Scientist: The target is DNA replication and repair protein RecF from Pseudoalteromonas atlantica: MKLDSVQIRNLRNLQHVTFKPSHGVNFILGINGSGKSSILEAIHYLGFGRSFRTSKHKNVIQNEQESFTVFCECLEDSTTQRLGLSRSINDTVSVSINGIKGNKVSDLVSLLPVQIFTPQSSDILLGAPKLRRKYIDWCLFHVEHSFLTCSNAYSRLLKHNNALCRKQQVGYANPQRVYWTDLLAQYGSELTEFRNAMMTRLIPLITSNLAQFLPEFCVEISYYRGWEKGLELNEALTKSADRDYKNGYISVGPHKADVRFKISGKPAQEVLSRGQLRMLVAALQLATTQCLMSYTQKTCIFLLDDVGAELDAAKREVFIDRLLESNTQLFVTAIEEHQLEFIDKYQNKKMFHVEHGQVREES

The starting nanobody, numbered sequentially along its chain, is: EVQLVESGGGLVQPGRSLTLSCAASGFTFSEYDYSWYRQAPGKQRELVALIYGGRTLYADSVKGRFTISRDNAKNSIYLQMNSLRPEDTALYYCAAETTWLFSGTEDTDYWGQGTQVTVSS

Folding the sequences together gives this model.
Amino acid sequence: MKLDSVQIRNLRNLQHVTFKPSHGVNFILGINGSGKSSILEAIHYLGFGRSFRTSKHKNVIQNEQESFTVFCECLEDSTTQRLGLSRSINDTVSVSINGIKGNKVSDLVSLLPVQIFTPQSSDILLGAPKLRRKYIDWCLFHVEHSFLTCSNAYSRLLKHNNALCRKQQVGYANPQRVYWTDLLAQYGSELTEFRNAMMTRLIPLITSNLAQFLPEFCVEISYYRGWEKGLELNEALTKSADRDYKNGYISVGPHKADVRFKISGKPAQEVLSRGQLRMLVAALQLATTQCLMSYTQKTCIFLLDDVGAELDAAKREVFIDRLLESNTQLFVTAIEEHQLEFIDKYQNKKMFHVEHGQVREES
Amino acid sequence: EVQLVESGGGLVQPGRSLTLSCAASGFTFSEYDYSWYRQAPGKQRELVALIYGGRTLYADSVKGRFTISRDNAKNSIYLQMNSLRPEDTALYYCAAETTWLFSGTEDTDYWGQGTQVTVSS
């Protein structure tokens, strides 16, 4: 879906903002503190159910307000959809889909695939494996209908099995531990099958994008499933059981999975410059956008926060061009208009100016 | 405010039945998966039953005797406990966990205060 209109109420410094974005590319100009990143945060909230800036929902609510609301109208196959999310200080979430309340956040999020590129996006490569797992899982969530249920079941079983390990660490054996570990292995194997299939789809796309973005490097991409090659997960859990009980947690399984990027046998983050790492991240995010379009026909909404600081002028233009070729709706923030001198070539565009939490479309 | 309030506990003879209820308020009921836990005196808390995405899971010790269910219209979770045994004696807790895949918080489980079930002759 592409956004036709956006309404934001009581989100940070945005008291009441309404604007009608282009289906192509939307440039949002403003000084730091004006509210430009808060506009991206509102759209991100529709696509993730949370902020990219804070884990604390209270920090997103405007001072002295009880809640914030983000509402949009969007187009899907010539049909207008009306989507809204409200979140209160008391952590009450309300989702409205076409005037009907009581929907899950996951129902809303599944309708609006959103990706974001920020100064922190290189953390996908430099950070913990959890971020690379989230990268795969974002694509699975939008492409595979049964993924969410499987992922949640595994997470719940993992918490329970970790608690069993901690109890055994202090001398309390549970006679049902084999039963719970077998269930963990069943869901863990299913989760791993989803991720293996997704990586098979993504690797050719990433490789193709890297030939354009980093042609001087051959990046080897591999998926570590989270346990020893040649074992079924139940065998691996049995093999690690004594260590897990001593340490108080499950040490093998898809929660330990990782995506690995190597150049000539070395981790790519040890070879690539910061700018080259950003281009690797761009190739990754373009691949998930391409995968989404290929398997679901869904339009991705792509948020580029502070584009002038993250990419040089030539790389910005190439990345935006490739995203638009994938039928993506873009929202790009910048501080200064000269950072966007290449925008005259885009026919389907809008420019917005943000000052003191107010948004004005350039006519 | 978030609240989970259990009820339906009590003293019961072995072989009899009880139905526990958990009333949820202060959050969007449909956003969560639900479970029952129990804690016997001097023991640690253990998982009894889980309901998620239209599926159910049970501890081996209660399988075939206990049934978890949910009623989205009443914002309530139930545990039907049949053929009760003295070893089922415990404080029973209702718990809710968010199912948001990309949540920034992994520790948003909510817990009730519990309802006591005592099975003795």

Colleague: Every structure and outcome here comes from computational prediction, with nothing measured in an assay.

Scientist: What happens with the binder edits Y58V and A59K in CDR2, plus T99L and E106F in CDR3?

Colleague: The design ranks lower, so the starting sequence remains the template, the running best on which edits are made. Neither version is placed reliably on RecF, so contacts cannot explain the drop.

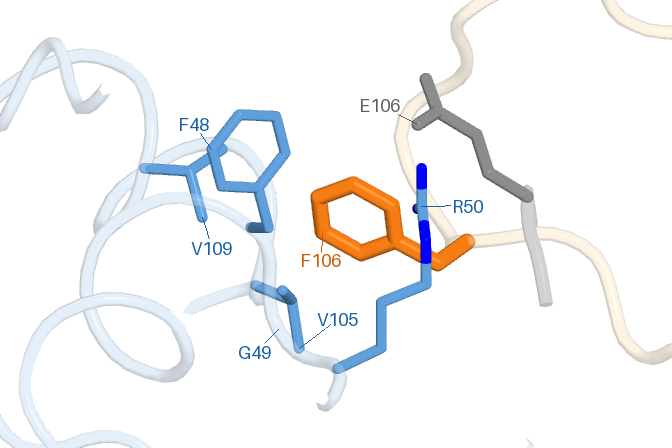
E106F near target F48, R50 and V109, with the old binder laid onto the new pose, the old side chain gray, the new one orange and target residues blue. Only one of the repeated predictions is pictured each time, with dashes for its possible hydrogen bonds; some don't hold up in repeat predictions, and the text doesn't count them.

Scientist: How about R55S in CDR2 with L101Y and F102T in CDR3?

Colleague: This is expected to be a weaker binder, and the template stays. Both CDR3 edits add hydroxyl groups, but the pose is too uncertain to say what they meet.

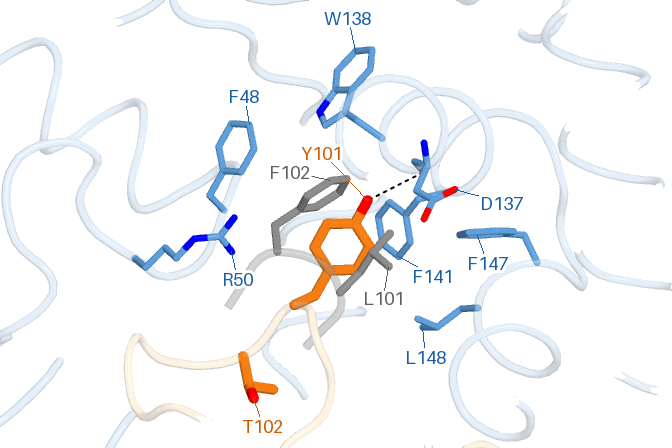
L101Y and F102T, with target F48, W138 and F141.

Scientist: And R55S combined with W100V and L101W?

Colleague: It ranks about the same and is not kept. The tryptophan effectively moves one place along CDR3, and the binder still has no dependable placement.

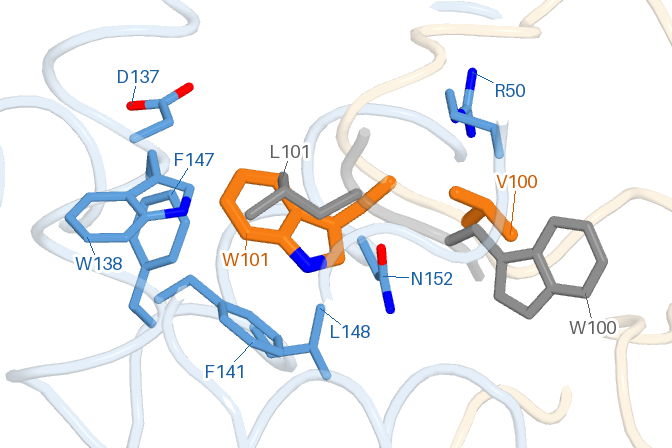
L101W and W100V, with target D137, F141 and L148.

Scientist: What do R55S, L101F, F102E and D107S do together?

Colleague: The modelled interface improves slightly, and this becomes the template. A credible pose emerges, in which binder F101 rests against the hydrophobic helix residues V109 and F141 of the target. Binder E102 forms salt bridges with target R50 and K134, while binder S55 and S107 make no lasting contact. An aromatic ring on a greasy patch and an acid beside basic residues plausibly help, though no single edit can take the credit.

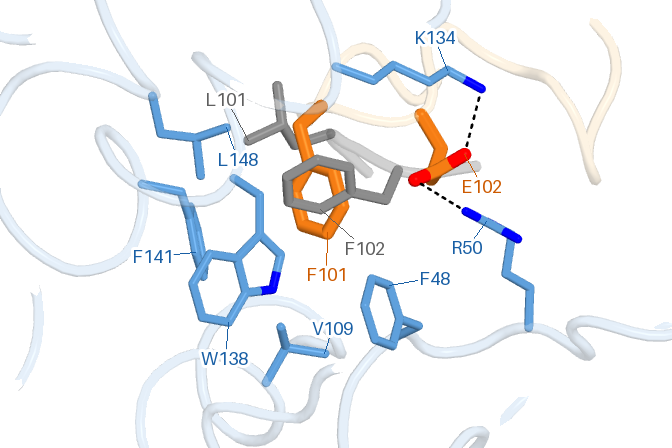
F102E and L101F, with target R50, V109, K134 and F141.

Scientist: What about G26A, E31Q and D33Q in CDR1, along with T99N?

Colleague: The ranking is essentially unchanged, so the template holds. Binder Q31 keeps the glutamate's packing against target K104 and V105 and adds V93, but loses the hydrogen bond to the V105 backbone. Binder residue 33 moves from target R156 to N152, and residue 99 trades packing on both for a hydrogen bond to N152. Binder F27 also reaches target T92, V93 and S94. The gains and losses may simply cancel.

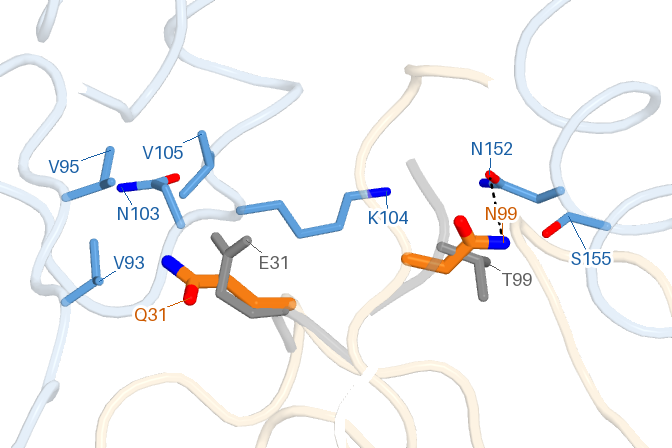
E31Q and T99N, with target V93, K104, V105 and N152.

Scientist: Suppose the edits are E31D, S35D, T99Q, W100Q and E102Q.

Colleague: The modelled interaction gets weaker, and they are dropped. The binder no longer settles into a trustworthy pose. In the template, its W100 lies against target F48, V105 and V109, and its E102 pairs with R50 and K134. Glutamine supplies neither a large hydrophobic face nor a charge, so losing both at once may matter, although the other edits could contribute.

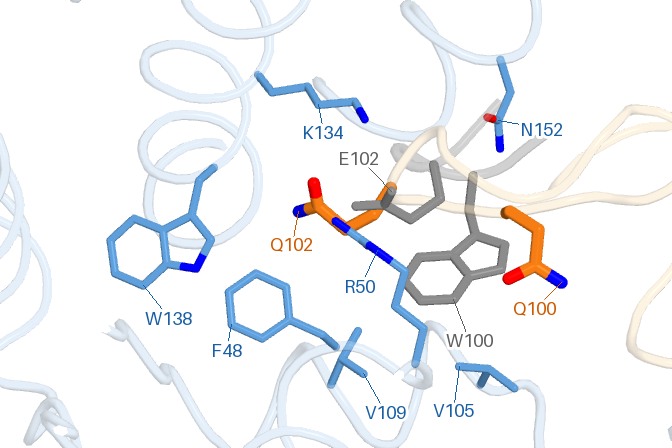
E102Q and W100Q, with target F48, R50, V109 and K134.

Scientist: How does CDR3 fare with T99V, W100D, F101W, E102F and S103Q?

Colleague: The design ranks slightly higher and becomes the template. The salt bridge to target R50 passes from binder position 102 to D100, which gives up the tryptophan's hydrophobic contacts. Binder F102 now sits against target V109, W138 and F141, and W101 against D137, F141 and L148. Binder Q103 touches R50 and hydrogen-bonds to K134, while V99 only grazes the helix bearing target N152 and R156. The loop seems to redistribute its acidic and aromatic roles while keeping both.

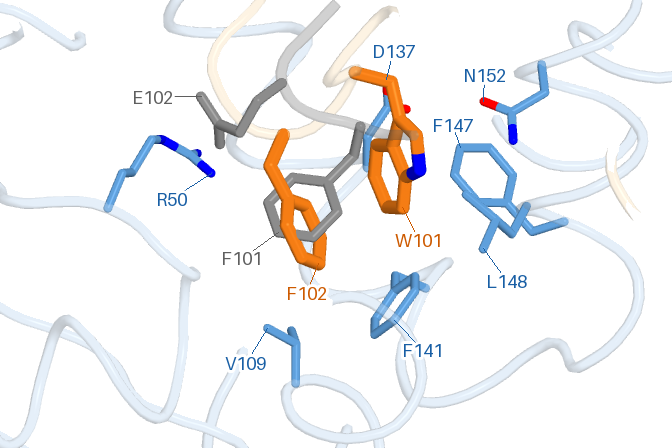
F101W and E102F, with target V109, D137, F141 and L148.

Scientist: And Q103Y alone?

Colleague: The modelled interaction stays about level, and Q103 is retained. Tyrosine preserves the packing on target R50 and the backbone hydrogen bond to K134, but replaces the side-chain hydrogen bond with packing. Binder S30 also gains a hydrogen bond to the target G102 backbone. Glutamine's side-chain bond therefore looks replaceable.

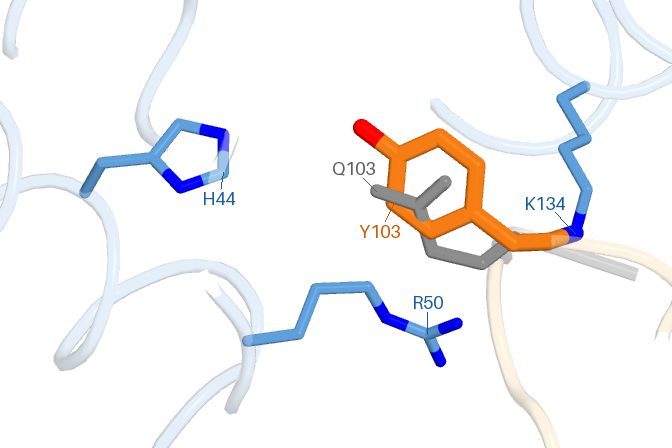
Q103Y, with target H44, R50 and K134.

Scientist: What comes of S30N, V99I, W101F, F102W and Q103S?

Colleague: This is expected to be a stronger binder, and all five edits carry forward. Binder N30 hydrogen-bonds to the backbone of target G102, in a loop that serine only brushed. The larger I99 packs against target S155 and R156, and binder W102 against W138 and F141. However, binder F101 has no consistent partner, S103 lets go of K134, and Y52 loses its hydrogen bond to target Y187. A better fit at 30, 99 or 102 may outweigh those losses, but the trial cannot separate them.

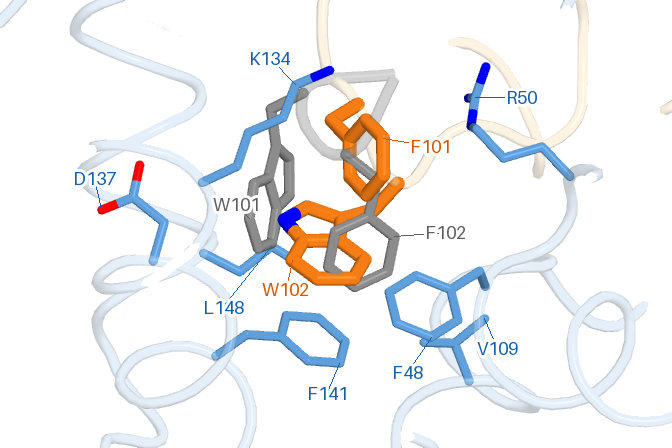
F102W and W101F, with target F48, K134 and F141 and the old binder laid onto the new pose.

Scientist: What does E106T do by itself?

Colleague: The modelled interface improves greatly, making this the template. The glutamate had no stable contact, whereas threonine nestles against target R156 and K159. Binder Y37 gains a hydrogen bond to R156, T108 gains one to K159, and F101 reaches target S151. Meanwhile, the salt bridges from binder D33 to R156 and D109 to K159 disappear. An acid might seem the natural partner for this basic helix face, but arginine and lysine also have long hydrocarbon stems. A compact, neutral residue probably fits against them and lets its neighbours bond.

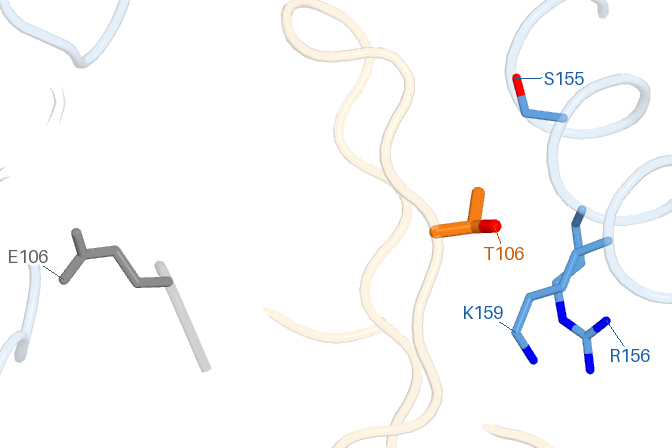
E106T, with target S155, R156 and K159 and the old binder laid onto the new pose.

Scientist: What if T105Y is paired with T106E?

Colleague: That ranks far lower, so both threonines stay. Binder position 105 makes no persistent contact in either form. At 106, the packing on target R156 and K159 vanishes, as does the bond from binder Y37 to R156. Salt bridges from binder E97 and D109 to K159 do not compensate. This mirrors the previous trial and points to glutamate as the likely cause, though a cost from Y105 cannot be excluded.

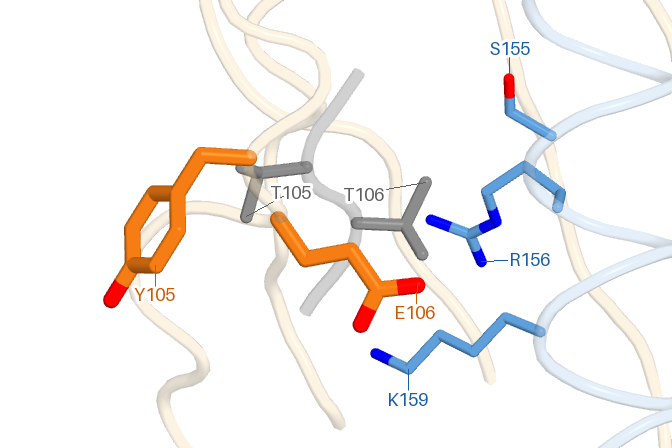
T106E and T105Y, with target S155, R156 and K159.

Scientist: How about L50F in CDR2 with F101W?

Colleague: The modelled interaction gets stronger, and both edits join the template. Binder F50 leans on target R156, as leucine did. At binder 101, phenylalanine lay along target D137, F141, F147, L148 and S151. Tryptophan keeps F141 but turns to F48, S106 and V109, and hydrogen-bonds to the F48 backbone. Its indole offers a broad surface and an NH donor that phenylalanine lacks, which may suit this patch. Still, F50 could share the credit, and contacts shift elsewhere too, with binder N30 losing its bond to target G102.

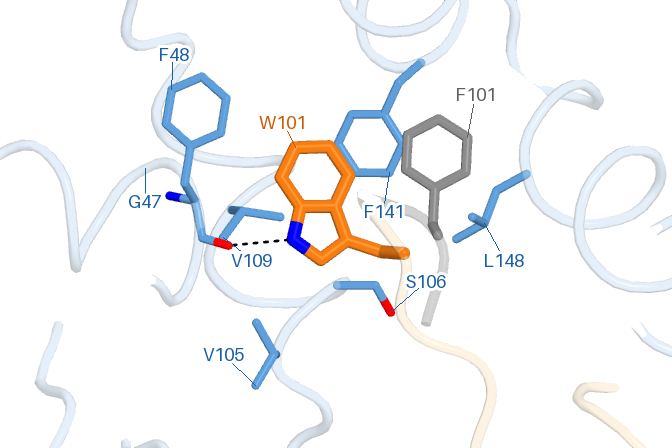
F101W, with target F48, S106, V109 and F141.

Scientist: And N30Q with T108Q?

Colleague: The modelled interface deteriorates slightly, and neither is kept. Binder Q30 packs against target G102 more fully than asparagine, and nearby CDR1 contacts rearrange, but Q108 loses threonine's hydrogen bond to target K159. That loss may account for the small decline.

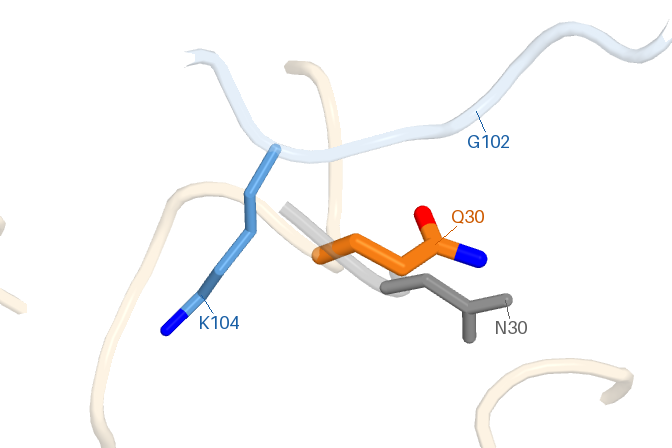
N30Q, with target G102 and K104.

Scientist: What is the effect of D100W?

Colleague: It is expected to be a much weaker binder, so D100 stays. The salt bridge to target R50 goes, tryptophan lands on target S155, and the pose shifts, with binder D33 losing its salt bridge to K104. An earlier template accommodated W100, but there binder E102 paired with R50, and W100 used the F48 and V109 patch that W101 now occupies. The likely problem is that this loop loses its partner for R50 while the extra ring has no comparable place to sit.

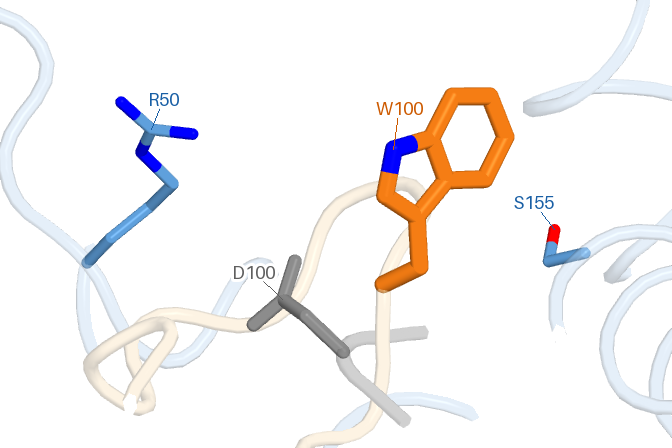
D100W, with target R50 and S155.

Scientist: Which design is best overall?

Colleague: The template from the L50F and F101W trial, which ranks far higher than the start and has a confidently predicted interface. It carries S30N, L50F, R55S, T99I, W100D, L101W, F102W, E106T and D107S: EVQLVESGGGLVQPGRSLTLSCAASGFTFNEYDYSWYRQAPGKQRELVAFIYGGSTLYADSVKGRFTISRDNAKNSIYLQMNSLRPEDTALYYCAAETIDWWSGTTSTDYWGQGTQVTVSS

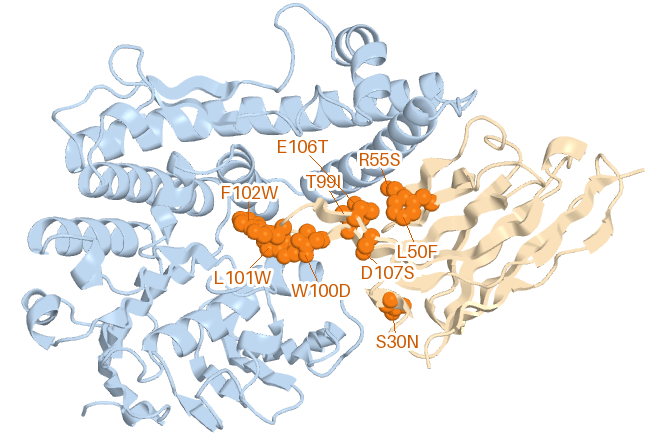
The whole final complex, with the target pale blue, the binder pale orange and side chains that differ from the start as orange spheres.

Scientist: So what does this target want from a binder?

Colleague: The predictions favor a CDR3 that combines an acid with large aromatics. Binder D100 pairs with target R50, while W101 and W102 cover the hydrophobic surface of F48, V109, W138 and F141. Beside target R156 and K159, they favor a small, neutral residue at binder 106, supported by hydrogen bonds from Y37 and T108 and a salt bridge from E97. Hydrophobic binder residues extend the interface, with F50 on target R156, I99 on N152, L47 and A59 on W180, and L57 on Y187, though their separate contributions are untested.

The predictions argue against glutamate at 106, tryptophan at 100 when no other acid serves R50 and, more tentatively, glutamine at 108. They favor a charge where it can reach its partner, and extra salt bridges need not make up for lost packing.